Designing a nanobody against complement C8 gamma

The target is the human complement component C8 gamma chain: QKPQRPRRPASPISTIQPKANFDAQQFAGTWLLVAVGSACRFLQEQGHRAEATTLHVAPQGTAMAVSTFRKLDGICWQVRQLYGDTGVLGRFLLQARDARGAVHVVVAETDYQSFAVLYLERAGQLSVKLYARSLPVSDSVLSGFEQRVQEAHLTEDQIFYFPKYGFCEAADQFHVLDEVRR

The starting nanobody, numbered sequentially along its chain, is: QVQLVESGGGLVQPGGSLRLSCAASGFTVSDYYMTWVRQAPGKGPEWIAVINNDGDTTRTDSTKGRFTISRDNAKNTLYLQMTSLKPEDTALYYCAKLNLFDFELMLLYRGPGTQVTVSS

Predicted structure:
């Protein structure tokens, strides 16, 4: 018999349904960041400085190894993270010391071949991201994303569209930040 | 106005030590991820260490634990303590402001840098 902990308030991401029968092998590979819906103060203040961003996904057992690539001063940088298994397909947990607690991730919608919509949450703050395999994305994909942002109680002012050019996909070993827990 | 101003570089003999400083203005360093990056002549930038807003640090393996990032929140200043310096550490060293941009790191600003030269 273990002691009961106080119940935490239900998190907003718990209401988001993952992609039915999510398949990490089909999700693997390269995605381009198109847009983010978020109330994040730093995004509202500094989002205009964003660079084109590439995501690379590699399944690793029941987890996903995820790398984010972004240029600084013409040099590609890589951040490596691990989206840990939660026991529910399409739901992951990013546990990093620098995140001020766990980050919950849900792959909510994807056709695997053109677009994906992901939800992320930390400390009750929900964000929505749109990724694409290539640009431009269709109008129907954009409209669907914007609808999901509205349903997450975010406004049009809280959507930031990322640069469409300047992507990179490779960083040398001196330009890698590894946030995977040891 | 965001500004980052590095200091403390100079000429030092192999085996020596230096402490680099990065004075920040226009923002609070403890609200952001901060990093040190170096650039040797003819080479691309190499990042060395990161300190997050909670004070936790990560550093590159390439320096073999000889360099330590820290900060003084009261002075709004970032530091890099360098020990056992070698000629291959010769480079221009910059500090830079990062942000955890919706759960991803994003480099926002960097300073002009301070030169470190290690030679006999």
């Amino acid at each position: 018999q273990k002691p009961q902990r106080p119940r935490r308030p239900a998190s907003p991401i718990s209401t988001i349904q993952p992609k039915a029968n999510f398949d990490a092998q089909q999700f693997a590979g390269t995605w381009l960041l198109v847009a983010v819906g978020s109330a994040c103060r730093f995004l509202q203040e500094q989002g205009h400085r964003a660079e084109a961003t590439t995501l690379h996904v590699a399944p690793q057992g029941t987890a996903m190894a995820v790398s984010t690539f972004r240029k600084l001063d013409g040099i590609c940088w890589q951040v490596r993270q691990l989206y840990g298994d939660t026991g529910v397909l399409g739901r992951f947990l990013l546990q990093a010391r620098d995140a001020r607690g766990a980050v919950h991730v849900v792959v909510a919608e994807t056709d695997y071949q053109s677009f994906a919509v992901l939800y992320l949450e930390r400390a009750g703050q929900l964000s929505v991201k749109l990724y694409a395999r290539s640009l431009p994305v269709s109008d129907s994909v954009l409209s669907g994303f914007e609808q999901r942002v509205q349903e997450a109680h975010l406004t049009e002012d809280q959507i930031f569209y990322f640069p469409k050019y300047g992507f990179c996909e490779a960083a040398d070993q001196f330009h890698v930040l590894d946030e995977v827990r040891r | 106005q965001v500004q980052l101003v590095e200091s403390g570089g100079g000429l030092v003999q192999p085996g020596g030590s230096l402490r680099l400083s990065c004075a920040a203005s226009g923002f609070t360093v403890s609200d952001y991820y901060m990093t040190w990056v170096r650039q040797a002549p003819g080479k691309g930038p190499e990042w060395i260490a990161v300190i997050n807003n909670d004070g936790d640090t990560t550093r590159t393996d390439s320096t073999k634990g000889r360099f330590t990032i820290s900060r003084d929140n009261a002075k709004n200043t970032l530091y890099l303590q360098m020990t056992s310096l070698k000629p291959e550490d010769t480079a221009l060293y910059y500090c830079a402001k990062l942000n955890l941009f919706d759960f991803e790191l994003m480099l926002l600003y960097r300073g002009p840098g301070t030169q470190v030269t290690v030679s006999s």

All structures and binding outcomes here come from computation, not from measurement.

1. Does L107V, which shortens a side chain in the nanobody's CDR3 loop, improve on the start? The starting design has no reliable pose, so the partners of Leu107 are unknown. Prediction: the edit is tolerated, with no gain. The mutant's placement is also uncertain, and the start remains the current lead.

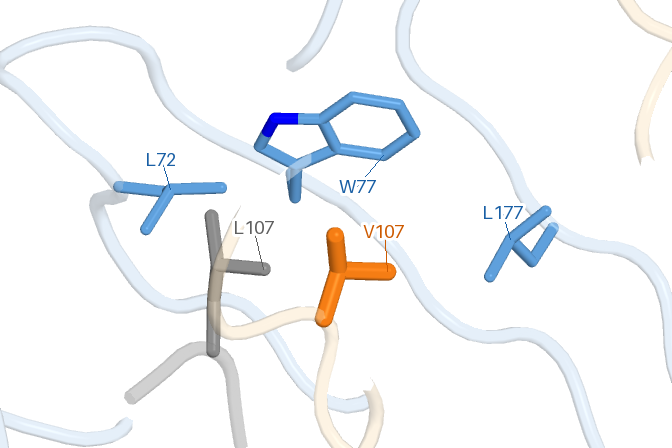
L107V, with the old side chain in gray, the new one in orange, and target Leu72, Trp77 and Leu177 in blue. Here and below, any dashes link polar atoms that lie close in one sampled model; only those that persist from model to model count as bonds in the text.

2. What about N52D+L100Y+M106F+L108S, which puts an acid in CDR2 and two rings and a serine in CDR3? None of the old residues has known contacts. Prediction: computed binding stays about level, and the edits are dropped. No clear pose emerges, and their individual effects may be small or may cancel.

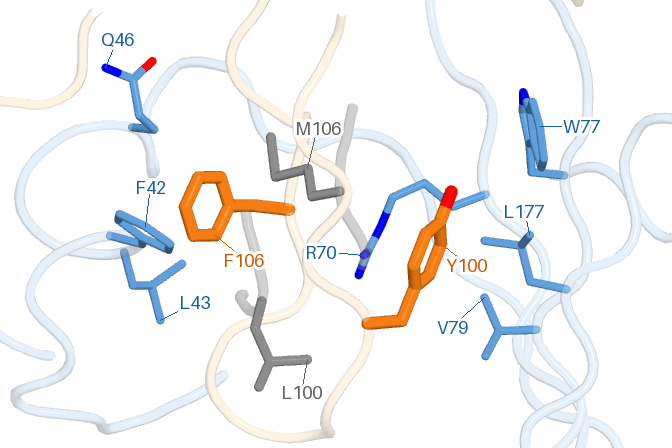
M106F and L100Y, with target residues including Phe42, Arg70 and Val79.

3. How does N99Y fare, trading a small CDR3 amide with no known partner for a large aromatic side chain? Prediction: the mutant is expected to bind about as well as the current lead, which stays. Tyr99 cannot be placed well enough to say why.

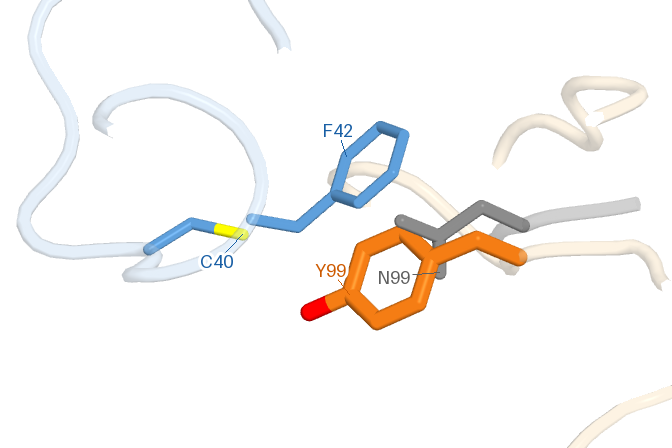
N99Y, with target Cys40 and Phe42.

4. Does L107I matter, given that it only moves the branch point of a side chain whose surroundings are unknown? Prediction: the edit is probably damaging and is set aside. With the docking unresolved, no contact explains this.

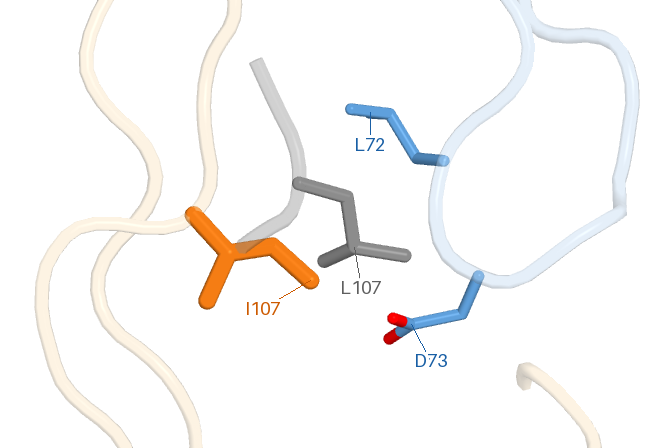
L107I, with target Leu72 and Asp73.

5. What happens next door with M106I, where a flexible methionine, likewise unplaced, becomes stiffer and branched? Prediction: computed binding probably goes down, so Met106 stays. Branching near the backbone might constrain the loop, but there is no dependable structure to support that idea.

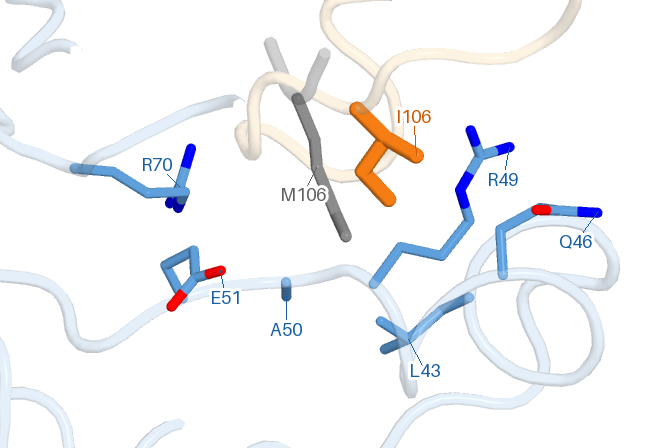
M106I, with target residues including Leu43, Arg49 and Arg70.

6. What does Y32W do, enlarging a CDR1 ring that has no established contacts? Prediction: the mutant is modelled to bind more weakly. Its pose is too uncertain to supply a reason, and the start is still the current lead.

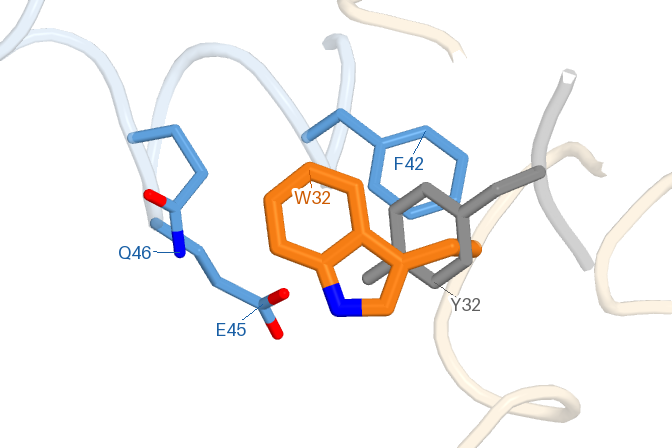
Y32W, with target Phe42, Glu45 and Gln46.

7. How does CDR3 respond to N99D+F101I+M106F+L107I, which adds a negative charge and reshapes three hydrophobic residues, all at positions without known partners? Prediction: computed binding goes up, and this mutant becomes the current lead. A credible pose now appears. The binder's Asp99 forms a salt bridge with target Arg100, Ile101 rests against target Phe42 and Leu43, and Phe106 lies against target Arg70. Ile107 only grazes target Phe42 and Leu72. A charge pair together with hydrophobic packing plausibly settles the loop, but no single edit can take the credit. L107I is carried forward with the rest, although alone it is probably unfavorable.

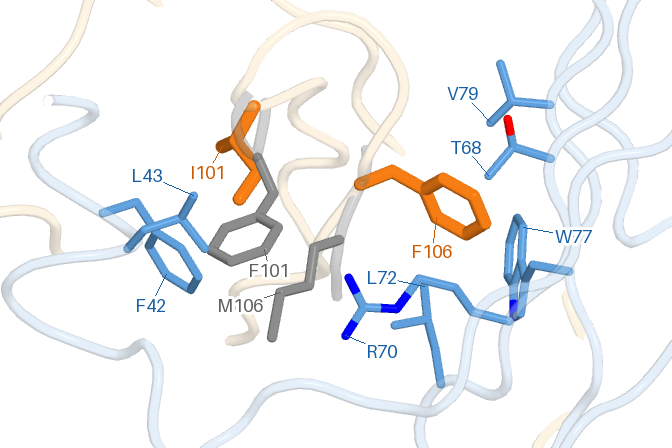
M106F and F101I, with target residues including Phe42, Leu43 and Arg70.

8. What follows from N52D+T58E+L100Y+E104D? In CDR2, Asn52 brushes target Arg97 and Thr58 has no consistent partner. In CDR3, Leu100 sits against target Val79 and Glu179, while Glu104 makes a salt bridge with target Lys129. Prediction: the combination is damaging and is discarded. The mutant no longer docks in a definite way. The shorter Asp104 may struggle to reach the lysine, or the added acids may be poorly accommodated, but these effects cannot be separated.

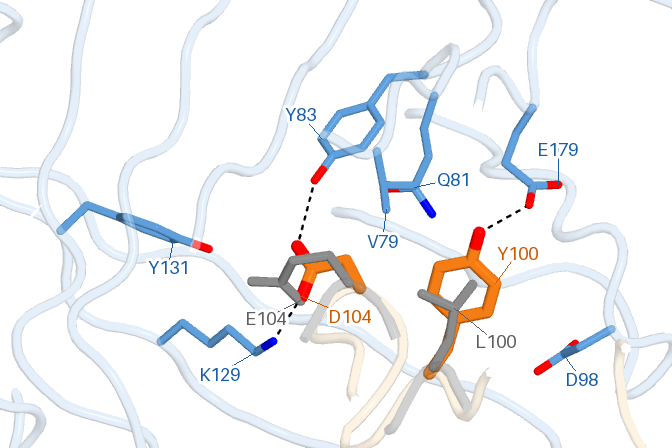
L100Y and E104D, with target residues including Val79, Lys129 and Glu179.

9. What if L100F alone puts a plain aromatic ring where the leucine meets target Val79 and Glu179? Prediction: this mutant is expected to bind more tightly and takes over as the current lead. Phe100 keeps the same partners. Elsewhere, the binder's Trp47, Glu104 and Ile107 gain packing against target His175, Arg70 and Leu72 respectively, while its Phe106 leaves Arg70. The larger nonpolar side chain probably fills the space better and adjusts how the nanobody sits.

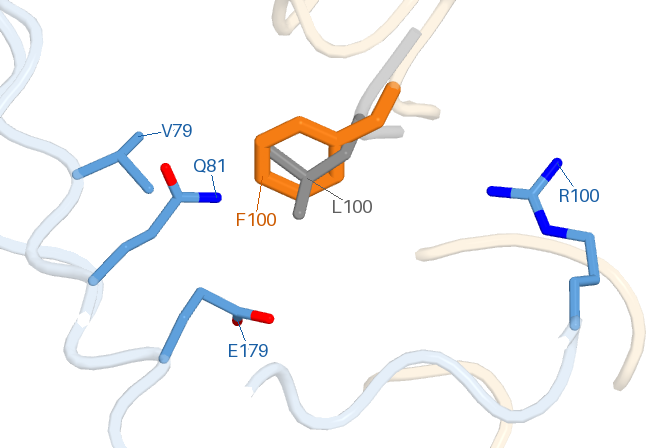
L100F, with target Val79, Gln81, Arg100 and Glu179.

10. What is the effect of D102S, which puts a smaller, neutral polar residue in CDR3? Asp102 hydrogen-bonds to target Ser38 and Ser127, touches target Leu43, and has a backbone hydrogen bond with target Lys129. Prediction: computed binding goes down sharply, so Asp102 stays. The mutant has no trustworthy pose. A carboxylate can accept hydrogen bonds from several directions, and serine likely lacks the reach and geometry to tie the same target residues together.

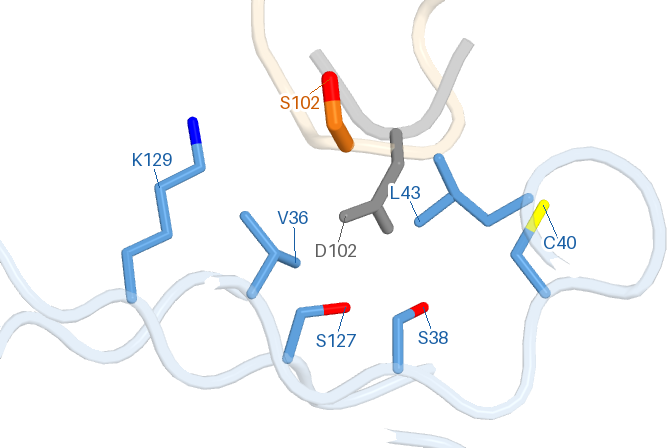
D102S, with target residues including Ser38, Leu43, Ser127 and Lys129.

11. How does F100H compare, offering a smaller, polar ring where Phe100 contacts target Val79 and Glu179? Prediction: the mutant is modelled to bind more weakly, and Phe100 is kept. His100 holds on to Val79 but not Glu179, and the pose shifts. The binder's Tyr33 loses its hydrogen bond to target Glu179, instead bonding to the backbone of target Phe174 and touching target Trp77. Binder Val50 gains contact with Phe174 as binder Asp61 loses it, and Ile101 parts from target Phe42. Since leucine also reaches both partners, nonpolar bulk seems to matter more here than simply having a ring.

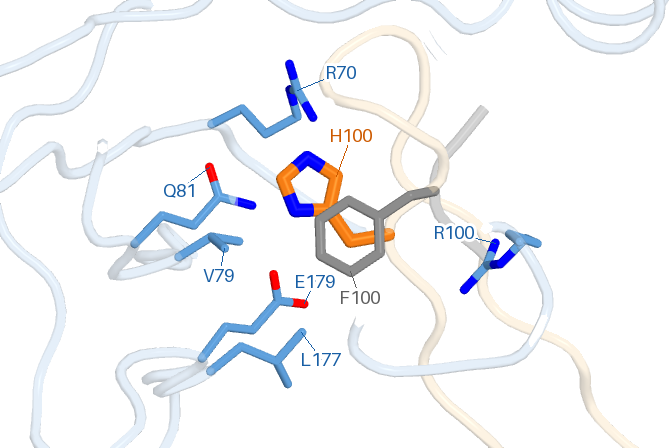
F100H, with target residues including Val79, Leu177 and Glu179.

12. What comes of T57N+F100E+I101F+I107Y? Thr57 in CDR2 makes no lasting contact. Phe100 lies against target Val79 and Glu179, and Ile101 against target Phe42. Ile107 touches target Leu72 and has a backbone hydrogen bond with target Arg49. Prediction: the set is severely damaging, and the current lead stands. The nanobody's placement becomes uncertain. Glu100 would bring a negative charge close to target Glu179, and the new rings might crowd their neighbors, though no one edit is shown to be responsible.

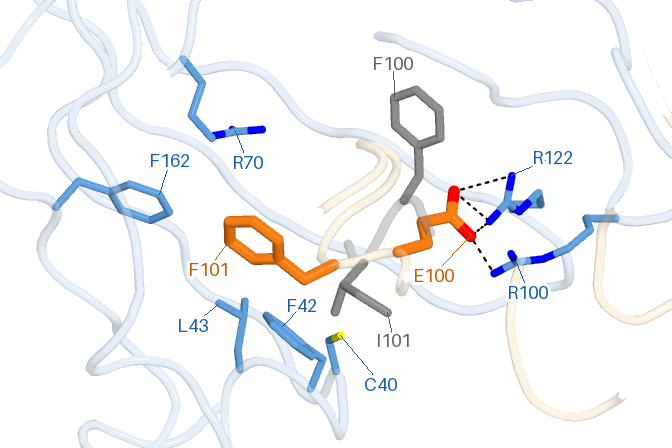
F100E and I101F, with target residues including Phe42, Leu43 and Arg100.

13. Does E104M change things, removing a CDR3 charge that pairs with target Arg70 and Lys129? Prediction: the edit is tolerated, but it brings no gain and is not adopted. Met104 nestles against target Phe162. The binder's Asp56 gains a salt bridge with target Arg182 and its Asn53 meets target Asp98, while Phe106 and Ile107 lose packing with target Ala50 and Leu72 respectively. The new contacts may roughly repay the lost ones.

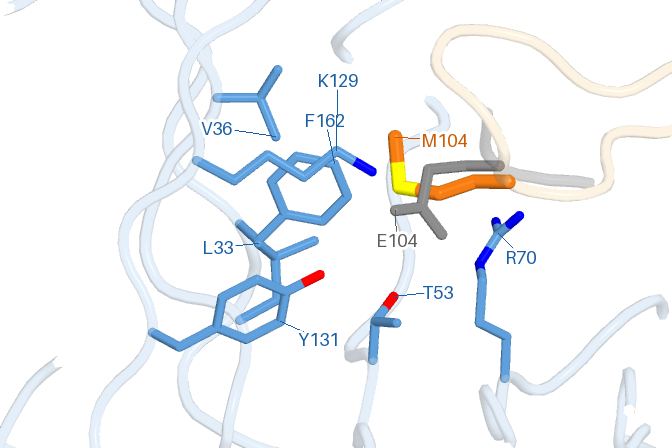
E104M, with target residues including Arg70, Lys129 and Phe162.

14. What does N53Y do in CDR2, where Asn53 only skims target Asp98? Prediction: the edit is advantageous, and the mutant becomes the current lead. Tyr53 lies against target Arg97 and Glu179 and hydrogen-bonds to the latter. Tyrosine likely suits this spot because its ring can cover long charged side chains while its hydroxyl bonds to a carboxylate. That apparently outweighs the packing lost between Glu104 and target Arg70, and between Ile107 and target Leu72.

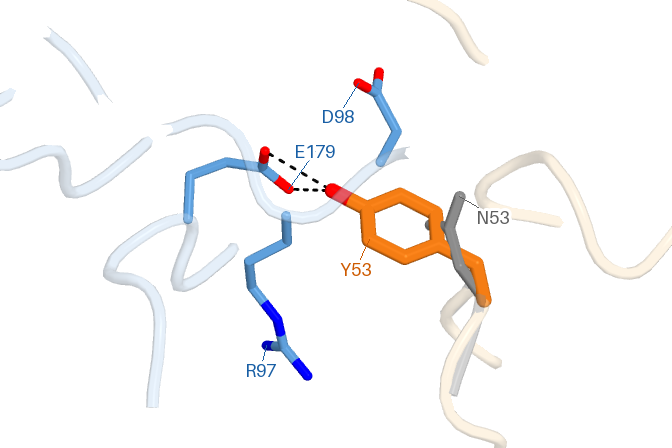
N53Y, with the old binder laid onto the new pose beside target Arg97, Asp98 and Glu179.

The best design overall carries N53Y+N99D+L100F+F101I+M106F+L107I. It is predicted to bind far more tightly than the start, with moderate confidence in the modelled interface. Its sequence is: QVQLVESGGGLVQPGGSLRLSCAASGFTVSDYYMTWVRQAPGKGPEWIAVINYDGDTTRTDSTKGRFTISRDNAKNTLYLQMTSLKPEDTALYYCAKLDFIDFELFILYRGPGTQVTVSS

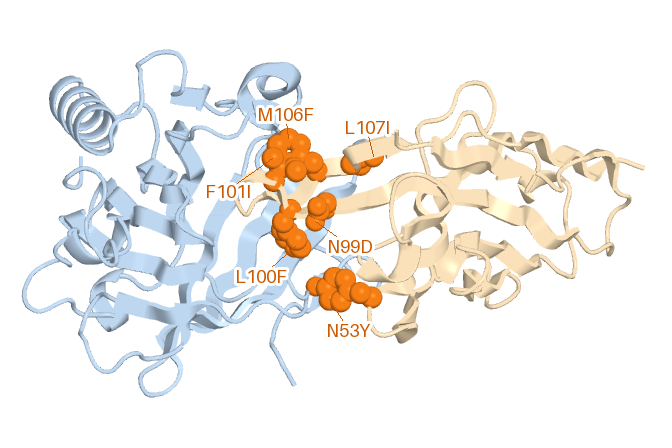
The final complex, with the target in pale blue, the binder in pale orange, and side chains that differ from the start as orange spheres.

The predictions favor a CDR3 that mixes acidic and nonpolar side chains. Asp99 pairs with target Arg100, and Asp102 links target Ser38 and Ser127. Phe100 covers target Val79 and Glu179, Ile101 meets target Phe42, and the unedited Phe103 fits against a patch that includes target Val103, Leu120 and Arg122. Position 104 accepts either glutamate, paired with target Lys129, or methionine.

Outside CDR3, they favor tyrosine at 53, which joins the binder's Tyr33 in hydrogen-bonding to target Glu179, while binder Asp54 pairs with target Arg97. The framework also takes part, though no edit tests it: Trp47 spreads over target residues including Leu72, Trp77 and Phe174, and Arg110 forms a salt bridge with target Asp73.

The predictions argue most clearly against replacing Asp102 with serine. They also disfavor histidine at 100 and tryptophan at 32 and, less certainly, an acid at 100.